# Fitting a helical minibinder to FliE

The target is FliE, a flagellar hook-basal body complex protein from Clostridium. The site is largely helical, with aromatic and aliphatic side chains interspersed with lysines, an arginine and a stretch of loop. The chemical problem is to cover that greasy surface without stranding the polar groups around it, using a binder of only 63 residues.

Target sequence: MKIDNFTPSEKIFEKRIAIEDENKDGFGQVFKSALQAVNDKQVYSDEMTNKLVLGEDVEIHEVMLAAEEASLALQTAVQVRNKLTEAIKELTNLQI

Starting binder: SSAALRREAERVSARAIRVGIRDPGSPANERIAELLDEVYRLVREGGDDDALRSAADQIEALI

Modelled complex:
């Protein structure tokens, strides 16, 4: 069993997305929530990177962790994209 | 026809979702999210072609 198969942050994002799907909250709200999560992590990662470049207030491992979290959030949002796209394709393929 | 309109609305919605992933901080994403919800409901409920066309056109204008 490879240790790199463990992704706790991804499981947290997946749980949040699954809860909204089960509650039948708006299709658009799932989209908005996923993008908000990605944006928040990307903004934080950019801020940490800028601090590192300026030589202030951060260590390299903190910047690398922030970048990893932003990458995981984006991967989760791509999976949400795929699920939302499949959901609307399924509805469109039902001839009424 | 209604089937062609639903297919067009699905295509625009899929494109809007992809655009949002590329620009997650865009202020347009909140409005796109509202319109995507409307498209999903209209396709599920069927029959309101004017509303579906309007929602799809508004999404396309934002992306």
């Amino acid at each position: 069993m490879k240790i790199d198969n463990f992704t706790p942050s991804e499981k947290i994002f997946e749980k949040r997305i699954a809860i909204e799907d089960e509650n039948k909250d708006g299709f658009g709200q799932v989209f908005k929530s996923a993008l908000q999560a990605v944006n928040d992590k990307q903004v934080y990662s950019d801020e940490m990177t800028n601090k590192l470049v300026l030589g202030e207030d951060v260590e390299i491992h903190e910047v690398m962790l922030a970048a990893e979290e932003a990458s995981l959030a984006l991967q989760t949002a791509v999976q949400v994209r795929n699920k939302l796209t499949e959901a609307i394709k399924e509805l469109t393929n039902l001839q009424i | 026809s209604s089937a062609a309109l639903r297919r067009e609305a699905e295509r625009v919605s899929a494109r809007a979702i992809r655009v949002g992933i590329r620009d997650p901080g865009s202020p347009a994403n909140e409005r796109i999210a509202e319109l995507l919800d409307e498209v999903y409901r209209l396709v599920r409920e069927g029959g309101d072609d004017d509303a579906l066309r309007s929602a799809a056109d508004q999404i396309e204008a934002l992306i």

Every structure here is predicted, and binding outcomes are inferred from those models, with nothing measured. Mutations are always in the binder, and each mutant is built on the running best and compared with it.

## R6->M + I17->F + R44->Y

In helix 1, R6 grazes target T92 and Q95, while I17 lies against target F27, F31 and R81. R44, in helix 2, rests on target L91. Predicted affinity is lower with all three changed. The mutant cannot be placed reliably on FliE, and no single mutation can be blamed.

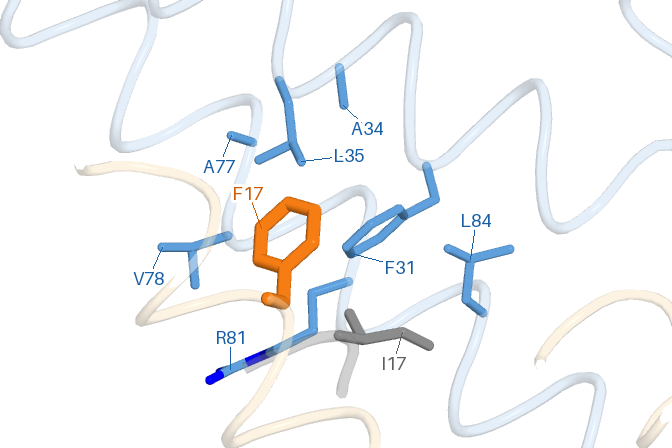
I17->F near target F31, R81 and L84, with the old side chain gray, the new one orange and target residues blue. These views use one predicted model apiece and draw its polar contacts as dashes; a bond that most other predictions lack is treated as absent in the text.

## E10->D

E10 reaches from helix 1 to target I88, K89 and T92. Shortening it to aspartate weakens predicted binding. There is no dependable model of the new contacts, but the charge is unchanged, so lost reach or aspartate's poorer fit in a helix may be responsible.

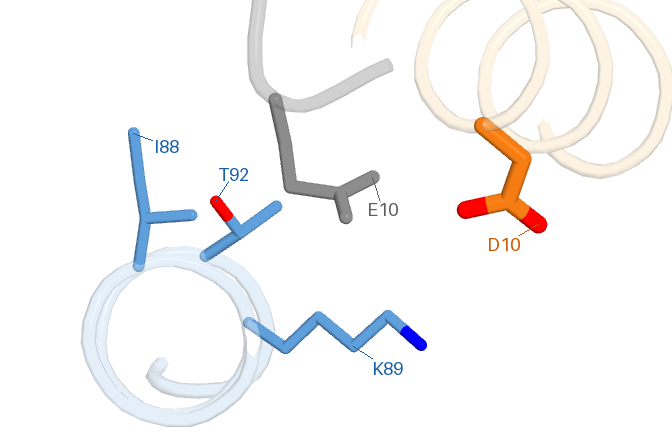
E10->D, overlaid on the earlier pose, beside target I88, K89 and T92.

## A3->S + E10->I + V43->K

A3, early in helix 1, has no steady partner; E10 meets target I88, K89 and T92; and V43, in helix 2, touches target L91. The combination has lower predicted affinity, and its position on the target is uncertain. Putting a charge beside leucine could be costly, as could replacing the glutamate, but the effects are not separated.

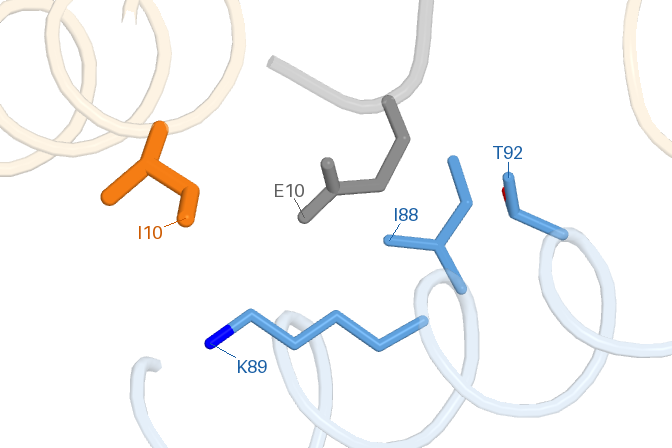
E10->I, overlaid on the earlier pose, with target I88, K89 and T92.

## G25->A

G25 sits in the loop after helix 1 and only brushes target N39. Adding a methyl group makes predicted binding weaker, with no clear docking arrangement. So faint a contact does not explain the loss; perhaps the loop needs backbone angles that come easily only to glycine.

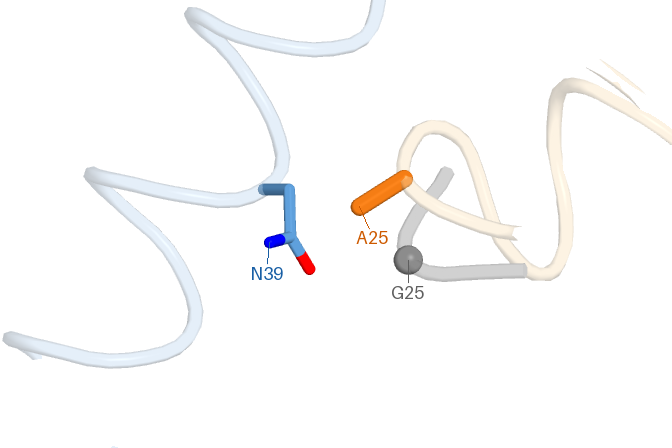
G25->A, superimposed on the earlier pose, near target N39.

## A14->K + G20->S + V43->L

Three small residues grow. In helix 1, A14 scarcely reaches target T85 and G20 skims target F31 and L35, while V43 in helix 2 leans on target L91. Predicted binding is much stronger, and this mutant becomes the running best.

K14 now packs against target T85, S20 against target F31 and L35, and L43 against target L91 and T92. E10 gains a hydrogen bond to target T92, I21 trades target L35 and A77 for F31, and I17 leaves target F27. The larger side chains probably fill gaps along the interface, though the credit belongs to the three together.

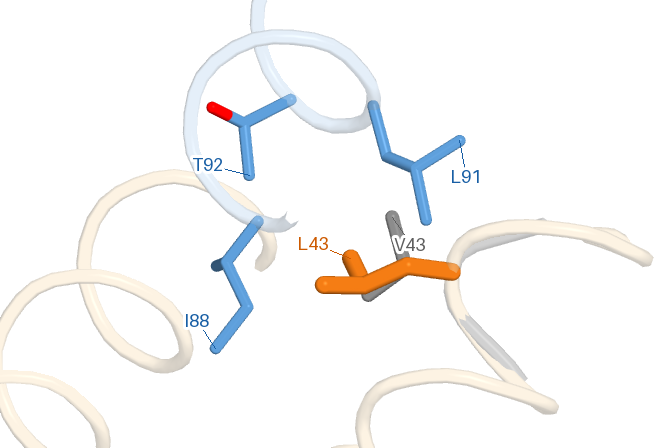
V43->L beside target I88, L91 and T92.

## Y40->W

Y40, in helix 2, lies among target K24, F27, A87 and L91. With tryptophan there, predicted affinity is far lower and no convincing complex emerges. The double ring may be too bulky for the space.

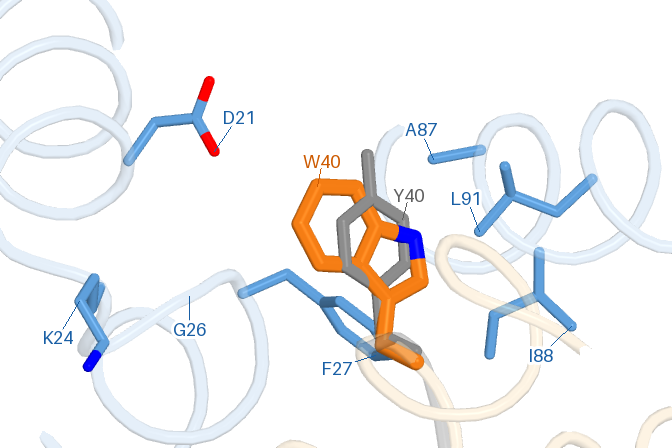
Y40->W among target K24, F27, A87, I88 and L91.

## A33->Y

A33 presents a methyl group from helix 2 to target K32. Tyrosine gives much weaker predicted binding and leaves the docking unresolved. The helix probably passes too close to FliE here to admit a ring.

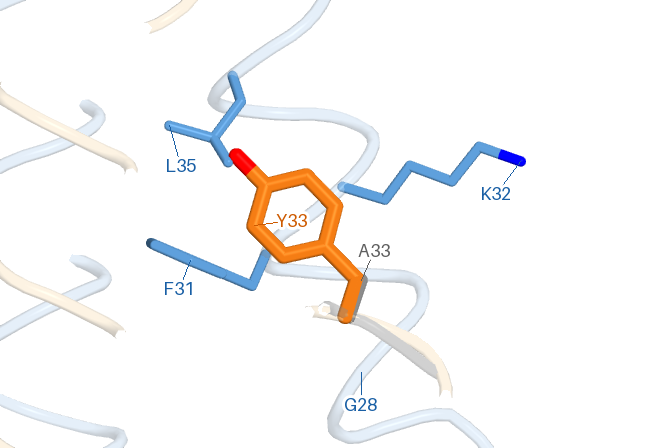
A33->Y, overlaid on the earlier pose, near target G28, F31, K32 and L35.

## G25->D

The loop glycine, still in glancing contact with target N39, becomes aspartate. Predicted affinity is much lower, and the model offers no trustworthy contacts. Since both a neutral and a charged replacement are unfavorable, backbone geometry is a likelier explanation than charge alone.

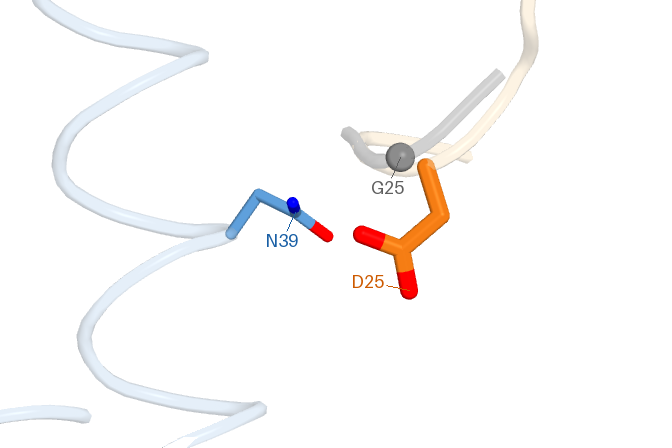
G25->D, superimposed on the earlier pose, near target N39.

## N29->V

N29 sets a polar amide from helix 2 against target L35. Valine raises predicted affinity and is carried forward. It keeps that contact, while I21 regains target L35, D37 hydrogen-bonds to the backbone of target F27, and E10 loses its hydrogen bond to target T92. A hydrocarbon plausibly suits the leucine better, since covering an amide costs it interactions with water.

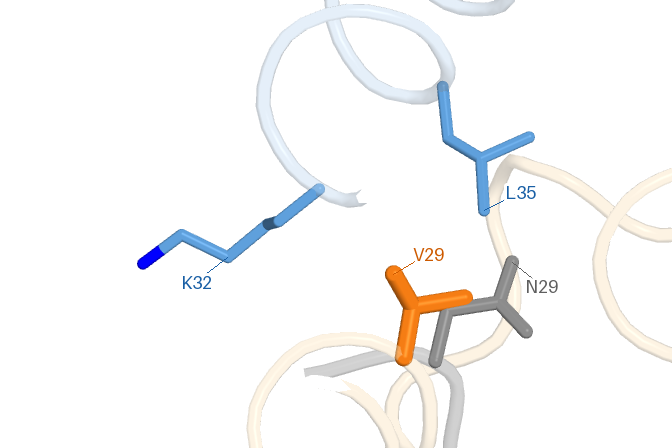
N29->V next to target K32 and L35.

## E10->D on the V29 background

E10 still lies across target I88, K89 and T92 when aspartate is tried again. Predicted binding is much weaker than for the running best. This time the contacts can be read: D10 keeps target I88 and T92 but loses K89. That suggests glutamate's extra methylene is needed to reach the lysine.

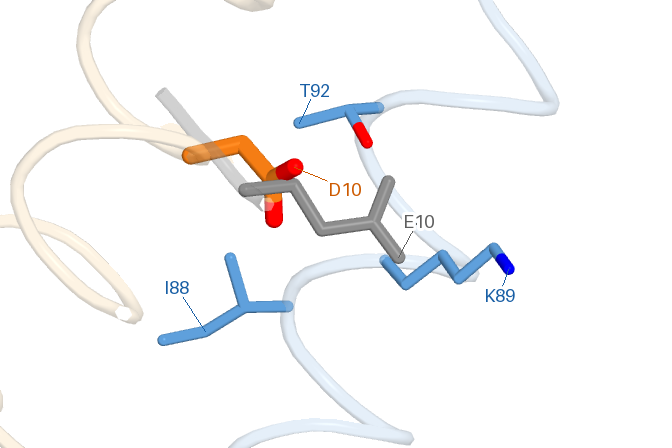
E10->D facing target I88, K89 and T92.

## K14->Q + L36->Y + Y40->E

K14 touches target T85. On helix 2, L36 covers target F27 and F31, and Y40 meets target F27, A87 and L91. Changing all three sharply lowers predicted affinity, and the binder finds no well-defined placement. Crowding at position 36 or an acid among nonpolar groups at position 40 could contribute, as could losing the lysine.

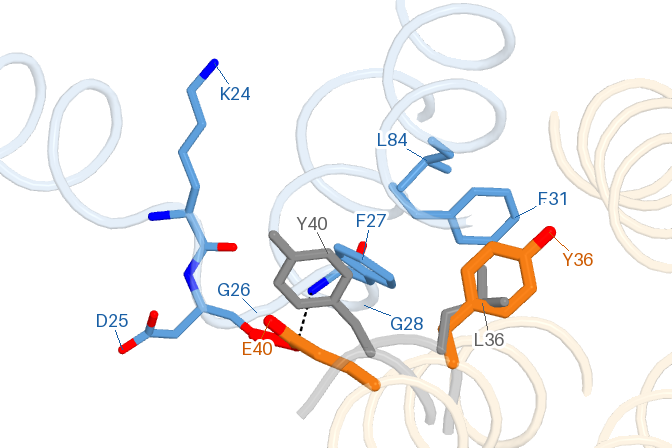
L36->Y + Y40->E near target K24, F27, F31 and L84.

## I21->M

I21, at the end of helix 1, contacts target F31, L35 and R81. Predicted binding is stronger with methionine, which joins the running best.

M21 keeps target F31 and R81, gives up L35, and extends to A77 and V78. An unbranched, flexible chain seems better able to reach this nonpolar patch. Elsewhere, I17 picks up target L84, V29 picks up target K32, and D37 adds a hydrogen bond to the backbone of target G28. In exchange, L36 lets go of target F31 and Y40 of target F27.

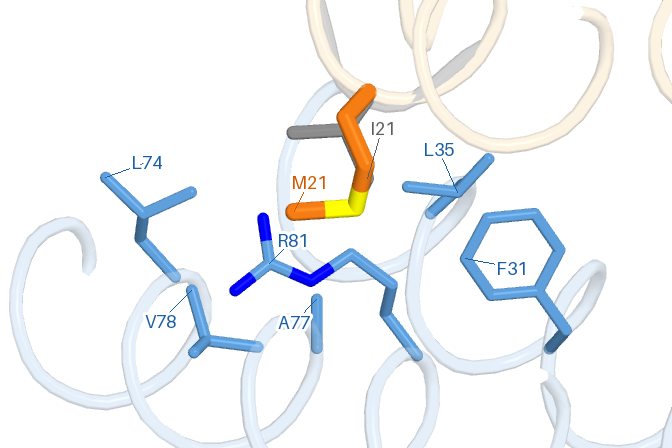
I21->M among target F31, L35, A77, V78 and R81.

## R6->M

In the running best, R6 hydrogen-bonds to the backbone of target L91 and rests on target T92. The methionine mutant has far lower predicted affinity. Its bound geometry is uncertain, but a methionine side chain cannot donate that hydrogen bond, which may help secure this end of helix 1.

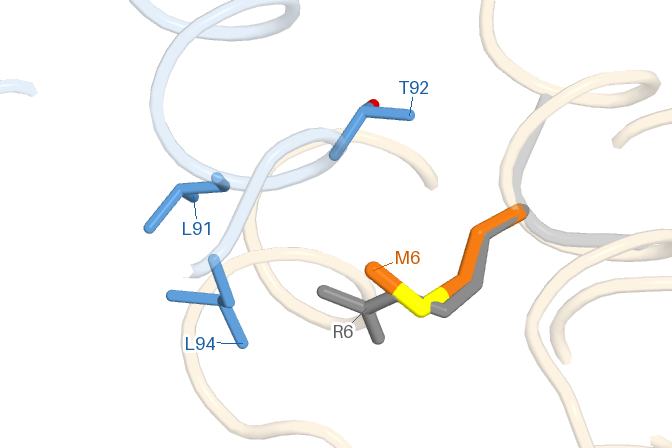
R6->M, overlaid on the earlier pose, by target L91, T92 and L94.

## M21->E

M21 spans target F31, A77, V78 and R81. Glutamate makes predicted binding much weaker. E21 forms a salt bridge with target R81 but abandons the other three residues. Gains also appear elsewhere: a hydrogen bond from E10 to target T92, a salt bridge from E30 to target K32, and contact between Y40 and target F27. Together these apparently cannot repay the lost hydrophobic burial.

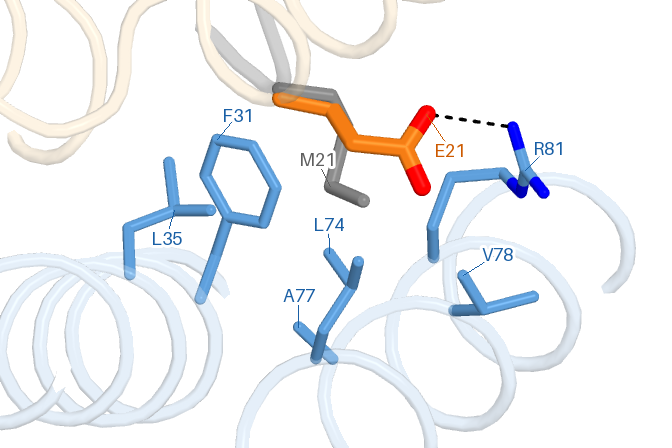
M21->E with target F31, A77, V78 and R81.

## L43->F

L43 sits against target L91. Predicted affinity is much lower with phenylalanine. The ring touches both target I88 and L91, and Y40 recovers target F27, but I17 loses target L84 and D37 loses its hydrogen bond to the backbone of target Q29. The rigid ring may shift the binder, gaining local contact at the expense of the overall fit.

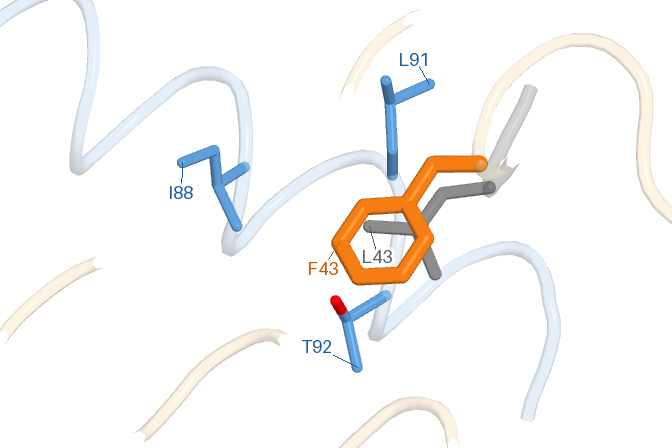
L43->F beside target I88, L91 and T92.

## Y40->Q

Y40 now contacts target A87 and L91. With glutamine, predicted affinity is essentially unchanged, and the running best keeps tyrosine. Q40 lies against target I88 and L91, while R6 gains a hydrogen bond to the backbone of target T92 and binder S13 meets target I88. The aromatic ring thus appears dispensable in this background.

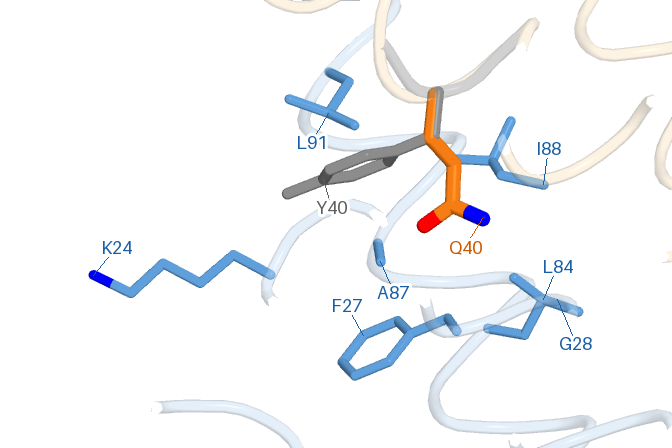
Y40->Q near target F27, A87, I88 and L91.

## D37->Y

From helix 2, D37 hydrogen-bonds to the backbone of target G26, F27, G28 and Q29 and nestles against both glycines. Predicted binding is far weaker with tyrosine.

Y37 hydrogen-bonds to target D25 and touches target D25 and F27, but the backbone network is gone. L36 and Y40 regain target F31 and F27, respectively, and E30 forms a salt bridge with target K32. Meanwhile I17, M21 and V29 lose target L84, F31 and K32, respectively. Aspartate probably caps the start of the target helix, where free backbone NH groups welcome a compact negative charge that tyrosine cannot supply.

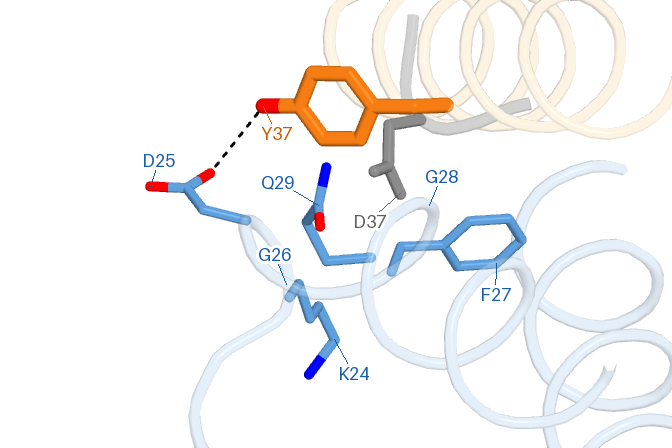
D37->Y beside target D25, G26, F27, G28 and Q29.

## A14->K + G20->S + I21->M + N29->V + V43->L

The best design overall carries these five mutations. Its predicted binding is much stronger than that of the starting binder, and its interface is modelled with confidence.

Final binder: SSAALRREAERVSKRAIRVSMRDPGSPAVERIAELLDEVYRLLREGGDDDALRSAADQIEALI

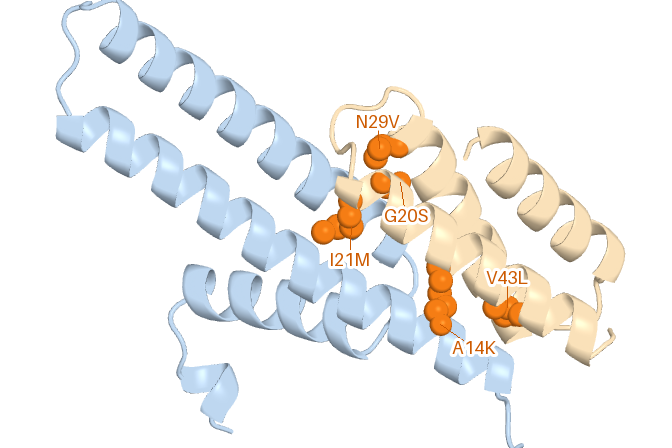
The whole final complex, with the target pale blue, the binder pale orange and side chains that differ from the start as orange spheres.

## What FliE wants from a binder

The predictions favor well-fitted aliphatic side chains over the target's nonpolar surface. That means a flexible methionine at binder position 21 for target F31, A77 and V78, valine at 29 for target L35, and leucine at 43 for target L91. I17 covers target F31, R81 and L84. K14 and S20 add packing, although their benefit is seen only together with L43.

Around this core, the models favor polar groups of the right length and chemistry: aspartate at binder position 37 for the target backbone from G26 to Q29, arginine at 6 for the backbone of target L91, and glutamate at 10 to reach target K89. Binder position 25 is best left as glycine, while 40 accepts either tyrosine or glutamine.

The predictions argue against aromatic rings at binder positions 33, 37 and 43, tryptophan at 40, and an acid at 21. On this surface, a new contact or salt bridge can accompany much weaker predicted binding when existing packing or backbone hydrogen bonds are given up for it.